Replacements in a minibinder against a Gracilibacillus UPF0311 protein

The target was the UPF0311 protein SAMN05216179_3199 from Gracilibacillus, possibly a single domain of it, and the binder was a helical chain of 72 residues.

Target sequence: MELEKIMEVYVECSEPMEIGDTPKGFLRVIPIVGGTFEGSAIKGSVVPGGADWNTVREDGSTEVWARYTLETDDGTLISIINEGVHGSNGEDTIWTHPSFLTPISSRYSWLNEKTLIGKLEPLQVNEGLAVKLHFYCLE

Starting binder sequence: MSEDEEDLSGGAEALALILLILLKKLRQKGIRLNDEDKDELAEELFKLYRENHGVEITEEDKDEFYEFIRRQ

The predicted pose of the binder on its target:
Amino acid sequence: MELEKIMEVYVECSEPMEIGDTPKGFLRVIPIVGGTFEGSAIKGSVVPGGADWNTVREDGSTEVWARYTLETDDGTLISIINEGVHGSNGEDTIWTHPSFLTPISSRYSWLNEKTLIGKLEPLQVNEGLAVKLHFYCLE
Amino acid sequence: MSEDEEDLSGGAEALALILLILLKKLRQKGIRLNDEDKDELAEELFKLYRENHGVEITEEDKDEFYEFIRRQ
Repeated sequence: MELEKIMEVYVECSEPMEIGDTPKGFLRVIPIVGGTFEGSAIKGSVVPGGADWNTVREDGSTEVWARYTLETDDGTLISIINEGVHGSNGEDTIWTHPSFLTPISSRYSWLNEKTLIGKLEPLQVNEGLAVKLHFYCLE
Repeated sequence: MSEDEEDLSGGAEALALILLILLKKLRQKGIRLNDEDKDELAEELFKLYRENHGVEITEEDKDEFYEFIRRQ
């Protein structure tokens, strides 16, 4: 049994839209405006228009729930939901669980069946926030 | 965290979230790990911890995590 990296994703984000205090915590919607991804069997771009529903809970933990679309270099569209939580202990790394939906007839359909985890780290850029994701498959 | 105790300390606590996500998905697929598989998964998570933190997880935290993962 082994964790193997299958891709890295660079996600570009824009200014958060703050909803504010809700029954689930302090909610922000962080738009996703672009990016790229690359792995040994798959590569392409991040389609603008998704977002992260980001919640800071009363205990200081942060929940991420992002939904967006990837487009492969050969034009296949792939849906992703990526969710995770990190604690209030000052750790910058967010561990996530990505879920992909690909067309069942595509060469990428193996993503529908894999057990995956993600490592999300924030990046600083001059014009906004970016994040880098590392996705691993459990084999 | 989950229904399991949050009395894990140090590095063992840092890995428990990842483990519970993985086990939930494996169970949804009807996959249950034996103790040897759980030990192998723990070793892979210790490698990920080292890559993320730049230091080895302590032997005490490893022991706690082995006991935690085997209860799952």

The site was a face of beta strands bearing the target's Leu3, Trp95, His97, Ile117, Tyr136 and Leu138, bordered by Met1, Thr93, Glu113 and Thr115. The binder laid its first two helices across it. All structures and binding effects here are computed estimates that only experiments could confirm. Each mutant was compared with the parent sequence, meaning the best design up to that point.

1. Y49H made the binder far less likely to bind, by the model. Tyr49, in the binder's second helix, had no stable contact with the target, and the histidine mutant could not be docked reliably. The contacts did not explain the loss.

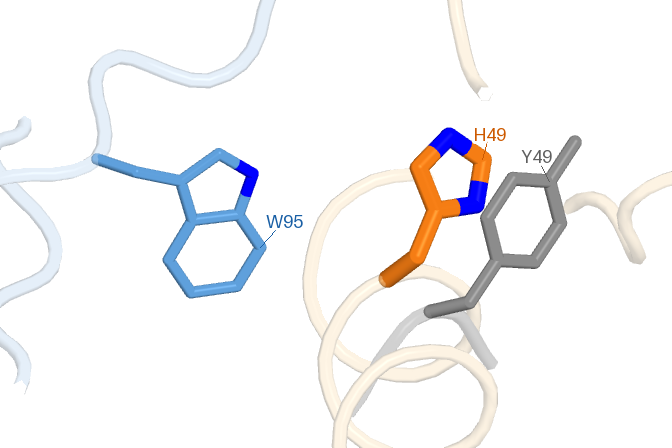
Y49H beside the target's Trp95, with the old side chain in gray, the new one in orange and target residues in blue. The close-ups each come from a single predicted structure, whose polar contacts are dashed; the discussion ignores those that don't recur across predictions.

2. With L26F/E40W, predicted affinity fell steeply. Leu26 in the binder's first helix had rested against the target's Thr115 and Leu138, while Glu40 in the second only grazed Met1. No dependable binding position emerged. Either aromatic ring may have been too bulky, but their effects could not be separated.

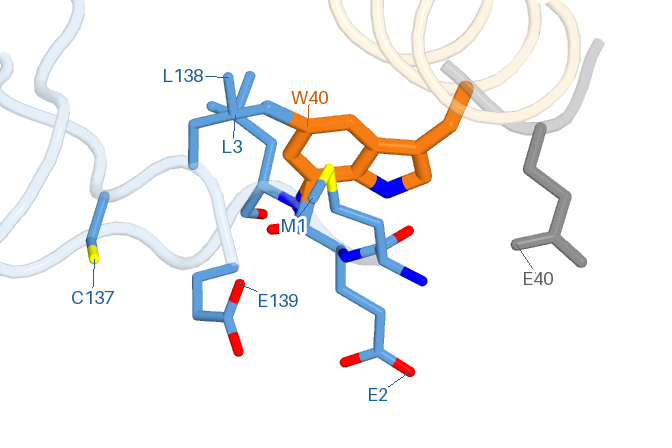
E40W with the target's Met1, Glu2, Leu3 and Leu138.

3. L26T/L41H was much inferior by the score. Both binder leucines had covered the target's Leu138, with Leu26 also reaching Thr115 and Leu41 reaching Met1. The model found no convincing complex, plausibly because two more polar side chains made a poor cover for this hydrophobic patch.

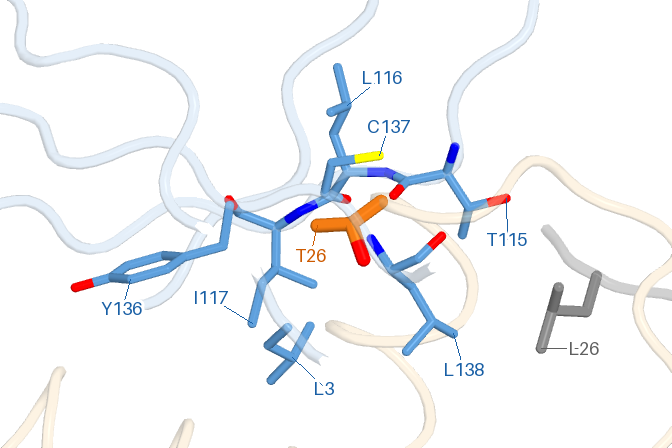
L26T, laid onto the parent's pose, with the target's Thr115, Ile117 and Leu138.

4. Under K29I/D37L, the modelled interface deteriorated severely. Lys29, late in the binder's first helix, had hydrogen-bonded to the target's Thr115 and the backbone of Glu113, and Asp37 in the second helix had lain against Met1. The mutant's placement was uncertain. Isoleucine cannot make those side-chain hydrogen bonds, although the leucine may also have contributed.

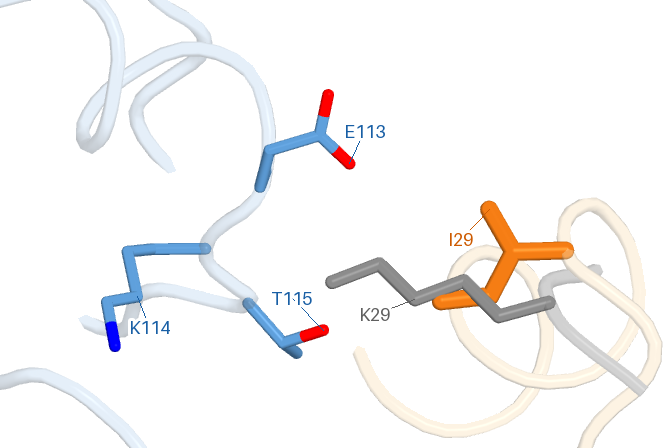
K29I with the target's Glu113, Lys114 and Thr115.

5. I18V/N34T left predicted affinity about level. Valine in the binder's first helix touched the target's Trp95 and Ile117 just as isoleucine had, so a slightly smaller hydrophobic residue appeared to suffice. Loop position 34 made no lasting contact in either form. The starting design remained the parent sequence.

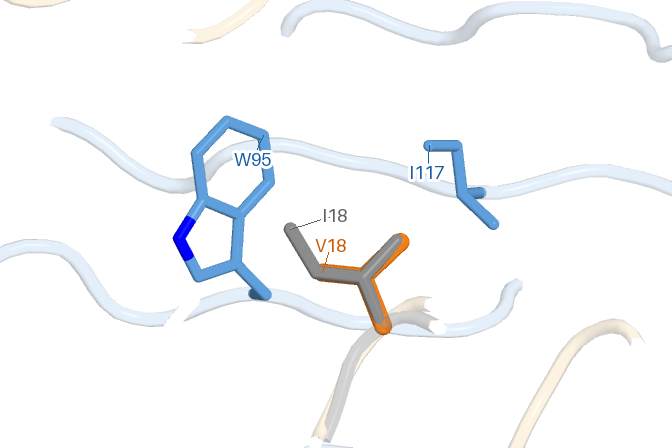
I18V with the target's Trp95 and Ile117.

6. A14E/D63K was superior by the score. Ala14 in the binder's first helix had made no stable contact, whereas the longer glutamate hydrogen-bonded to the target's Trp95, whose ring NH suits a carboxylate. Position 63, in the third helix, stayed clear of the target. Elsewhere, the binder's Ile21 gained contact with Ile117 and its Glu51 formed a salt bridge with Lys5, while its Asn52 stopped packing against Thr93 and Trp95. The new hydrogen bond was a plausible cause, though neither replacement was tested alone. Both were carried forward.

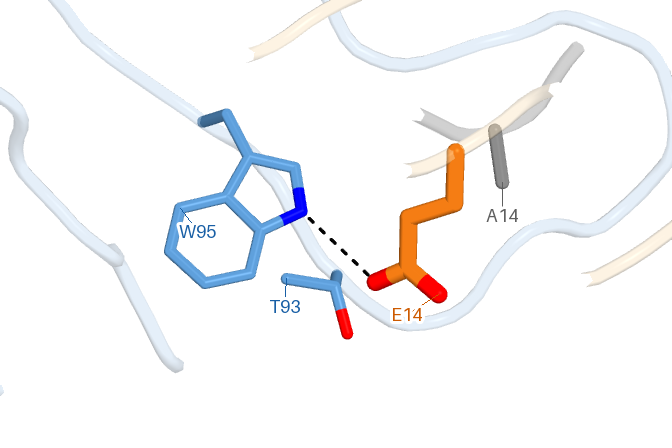
A14E with the target's Thr93 and Trp95.

7. N52F raised predicted affinity. In the parent sequence, Asn52, late in the binder's second helix, had leaned on the target's Lys119 and hydrogen-bonded to it. Phenylalanine gave up that bond but lay against Trp95, Gly118, Lys119 and Tyr136. The binder's Leu15 also reached Trp95 and its Leu48 reached Leu3, although several contacts lapsed, including the Glu51 salt bridge. A broad ring among aromatic neighbours was probably worth more than the polar contact. This mutant became the parent sequence.

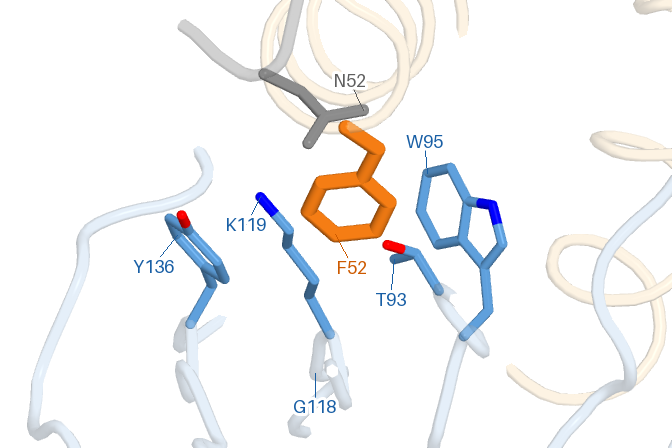
N52F with the target's Thr93, Trp95, Gly118, Lys119 and Tyr136.

8. After E51L, the binder was much less likely to bind, by the model. Glu51 in its second helix had hydrogen-bonded to the target's Tyr136, which a leucine side chain cannot do, and the mutant found no reliable position. A polar partner for the tyrosine may have mattered at this stage.

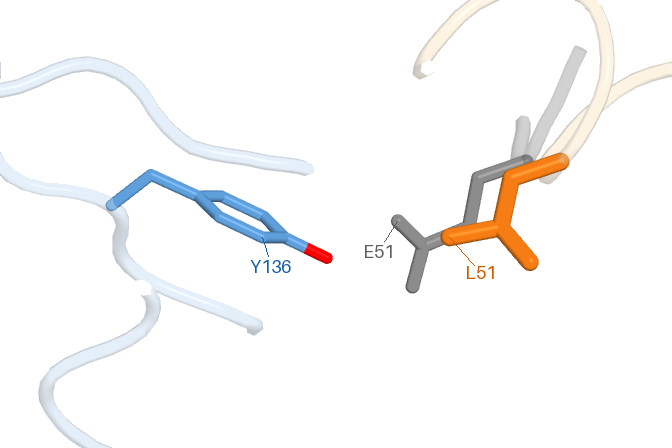
E51L, laid onto the parent's pose, with the target's Tyr136.

9. L45Y caused the modelled interface to deteriorate sharply. Leu45 in the binder's second helix had sat on the target's Trp95, but the tyrosine met Ile117 instead. The first helix shifted its contacts too: Ile21 and Lys25 reached the target's Gly84 and Glu83, while Ile18 left Ile117, Leu26 left Leu138 and Lys29 lost its bond to Glu113. The larger side chain seemed to push the binder out of register.

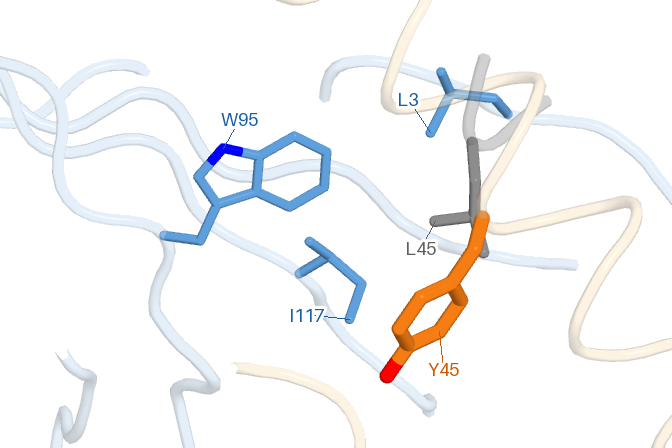
L45Y with the target's Leu3, Trp95 and Ile117.

10. For L22S, predicted affinity fell a long way. Leu22 in the binder's first helix had pressed against the target's Ile117, whereas serine only brushed it, along with His97, Thr115 and Leu138. The binder's Phe52 gained contact with His134, but the short, polar serine probably left a gap over the hydrophobic centre of the site.

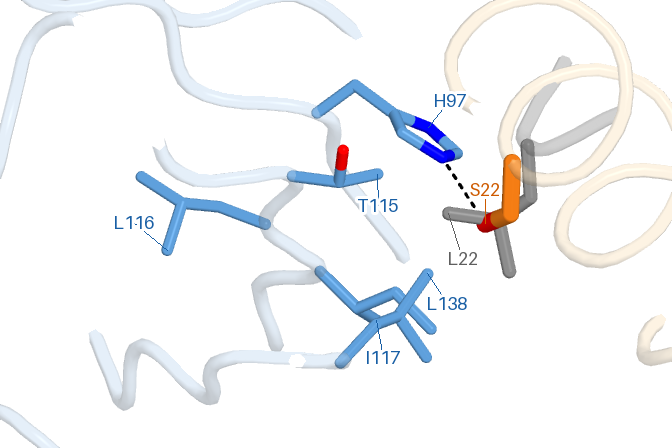
L22S with the target's His97, Thr115, Ile117 and Leu138.

11. K29N/L48N proved far inferior by the score, and no trustworthy complex was obtained. The binder's Lys29 had bonded to the target's Glu113 backbone and Thr115, and its Leu48, in the second helix, had contacted Leu3, Trp95, Ile117 and Tyr136. Asparagine was probably too short for the first role and too polar for the second. Either replacement could have been responsible.

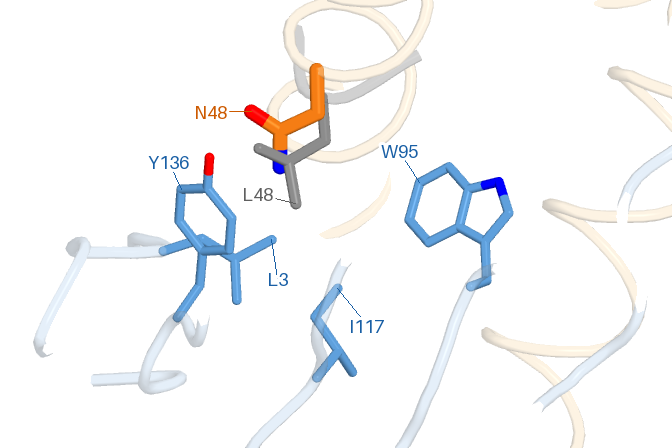
L48N, laid onto the parent's pose, with the target's Leu3, Trp95, Ile117 and Tyr136.

12. With I18F/H53E, the modelled interface improved. The binder's Phe18 kept isoleucine's contacts with the target's Trp95 and Ile117 and added Thr96 and His97. At the end of the second helix, His53 had only skimmed the target's Glu91. Glutamate settled against Glu91 and Asp92, hydrogen-bonding to Thr93 and to the backbone of Asp92 and Thr93. The binder's Gly11 backbone also bonded to Glu91, and its Glu14 exchanged Trp95 for the Gly87 backbone, while its Leu48 left Leu3. Wider packing and new hydrogen bonds apparently outweighed the like charges of Glu53 near Asp92 and Glu14 near Glu91. The credit could not be divided, and both replacements entered the parent sequence.

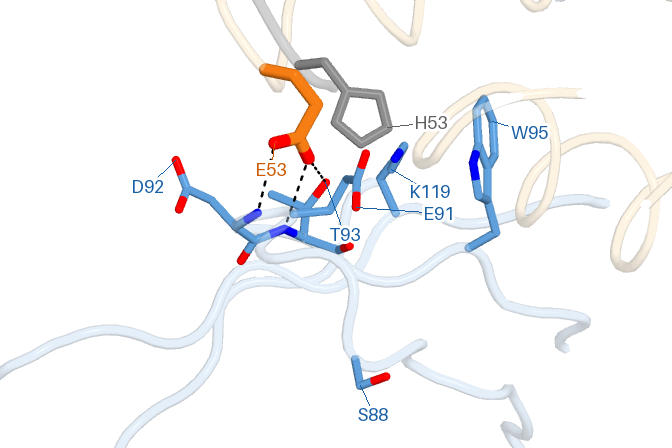
H53E with the target's Glu91, Asp92, Thr93 and Lys119.

13. E13R/L22A made binding far less likely, by the model. Position 13 in the binder's first helix had no stable contact before or after. Ala22 lost leucine's hold on the target's Ile117 and merely grazed His97, and the binder's Leu41 came away from Leu138. Together with the serine result, this suggested that position 22 needed bulk, although an effect of the arginine was not excluded.

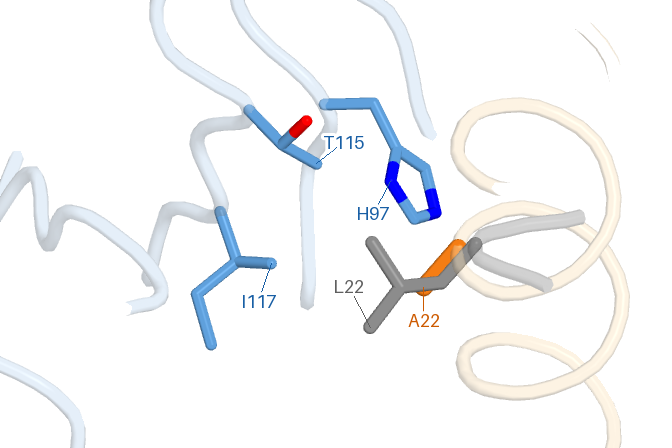
L22A with the target's His97, Thr115 and Ile117.

14. G10F/E53D lowered predicted affinity. In the binder's first helix, Phe10 lay on the target's Asn89, which glycine had hardly reached. Asp53 kept a hydrogen bond to Thr93 and gained a salt bridge with Lys119, but it lost both backbone bonds and sat near the like charge of Glu91. The binder's Gly11 also lost its bond to Glu91. Aspartate may have been too short to grip the loop, or the new ring may have disturbed it.

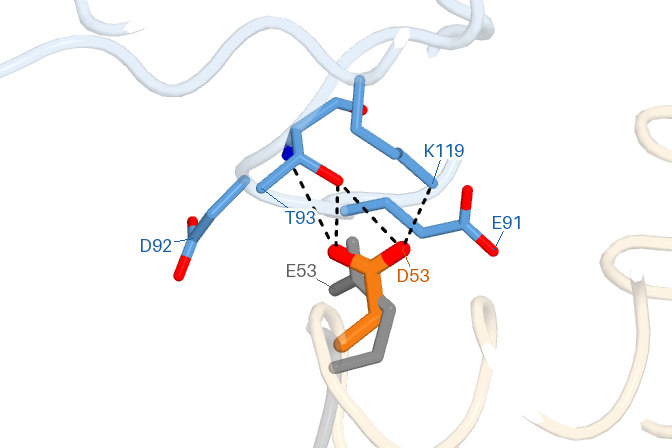
E53D with the target's Glu91, Asp92, Thr93 and Lys119.

15. By the score, E44H/E53K was greatly inferior. Glu44 in the binder's second helix had packed against the target's Glu2 and Leu3 and bonded to the Leu3 backbone. Histidine bonded to the Met1 backbone instead, touching Met1, Glu2 and Leu138. Lys53 scarcely reached Glu91 and kept none of glutamate's hydrogen bonds, and the binder's Gly11 and Glu14 also let go of that loop. With both anchors altered, neither replacement could be blamed alone, but a positive charge did not appear to substitute for bonds to the acidic loop's backbone.

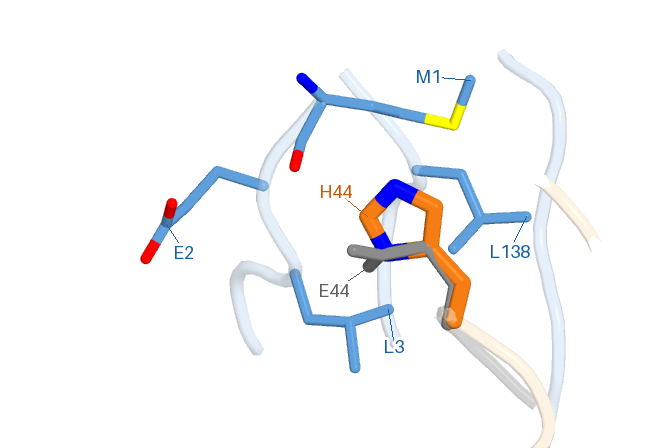
E44H, with the parent binder laid onto the new pose, beside the target's Met1, Glu2, Leu3 and Leu138.

16. On making K25I, predicted affinity fell. Lysine and isoleucine in the binder's first helix both lay against the target's His97. However, the binder's Phe18 and Ile21 lost their contacts with that histidine, and its Lys29 lost the bond to Glu113. The stiff, branched isoleucine may have seated the helix less well than the flexible lysine.

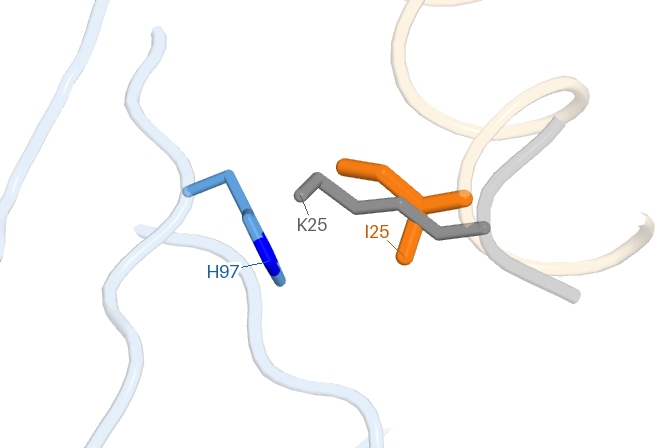
K25I with the target's His97.

17. Y49H/T58S was about equal to the parent sequence by the score. The binder's Tyr49 now hydrogen-bonded to the target's Glu91, and histidine preserved that bond. Loop position 58 made no stable contact either way. Y49H had been very costly in mutant 1, so its effect seemed to depend on the surrounding sequence, perhaps because the added contacts now steadied the binder. Neither replacement was kept.

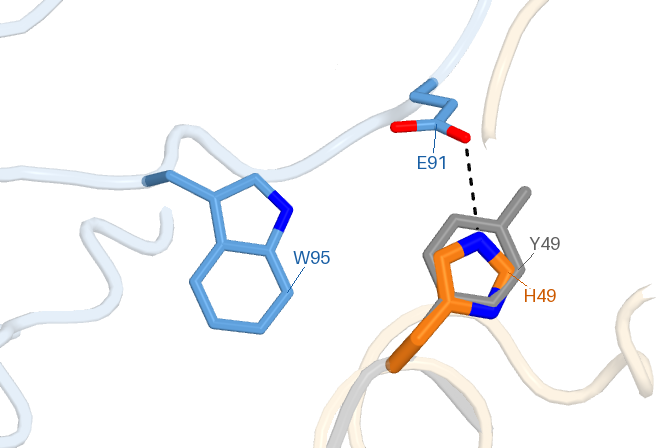
Y49H with the target's Glu91 and Trp95.

18. L45R brought a large fall in predicted affinity. The binder's Leu45 had rested on the target's Trp95, and the arginine mutant had no well-defined placement. As with tyrosine, a larger and more polar side chain appeared ill suited to this hydrophobic spot.

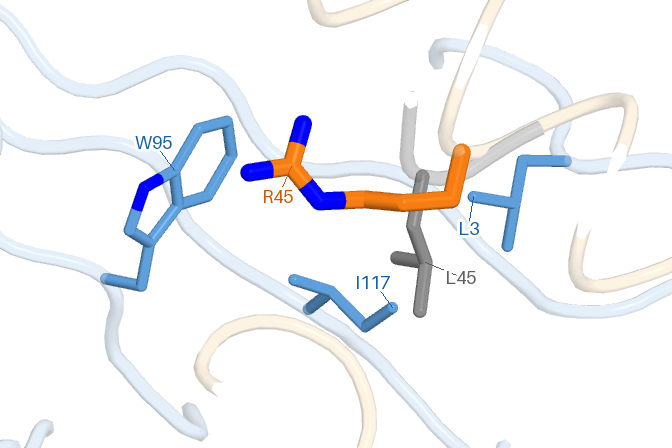
L45R with the target's Leu3, Trp95 and Ile117.

The best design overall was mutant 12, which carried A14E/I18F/N52F/H53E/D63K. It was far superior to the starting design by the score, and its interface was predicted with confidence.

Final binder sequence: MSEDEEDLSGGAEELALFLLILLKKLRQKGIRLNDEDKDELAEELFKLYREFEGVEITEEDKKEFYEFIRRQ

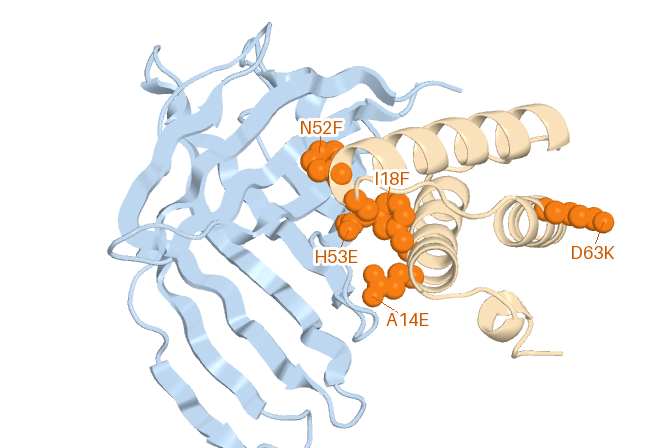
The final complex, with the target in pale blue, the binder in pale orange and the side chains that differ from the start as orange spheres.

The predictions favored a closely fitted hydrophobic cover over the target's Trp95, Ile117, Tyr136 and Leu138. Leucines at binder positions 22, 26, 41, 45 and 48 supplied it, with the clearest evidence at 22, where small residues fared badly, and at 45, where larger, more polar ones did. Phenylalanine suited binder position 52, beside the target's Lys119 and Tyr136. It was also part of the favored pair at 18, over Trp95 and His97, where valine had been tolerated.

Around that core, the predictions favored long polar side chains, often bonded to the target's backbone: the binder's Lys29 to Glu113, Lys114 and Thr115, its Glu44 to Leu3, its Glu14 to Gly87, and its Glu53 to Asp92 and Thr93. Support for these came from paired replacements and was therefore less certain. Single replacements argued for keeping the binder's Lys25 and Glu51 over isoleucine and leucine. The changes to avoid, by the model, were shrinking the core leucines or making them polar, crowding position 45, and giving up hydrogen bonds at the rim for hydrophobicity or charge matching alone.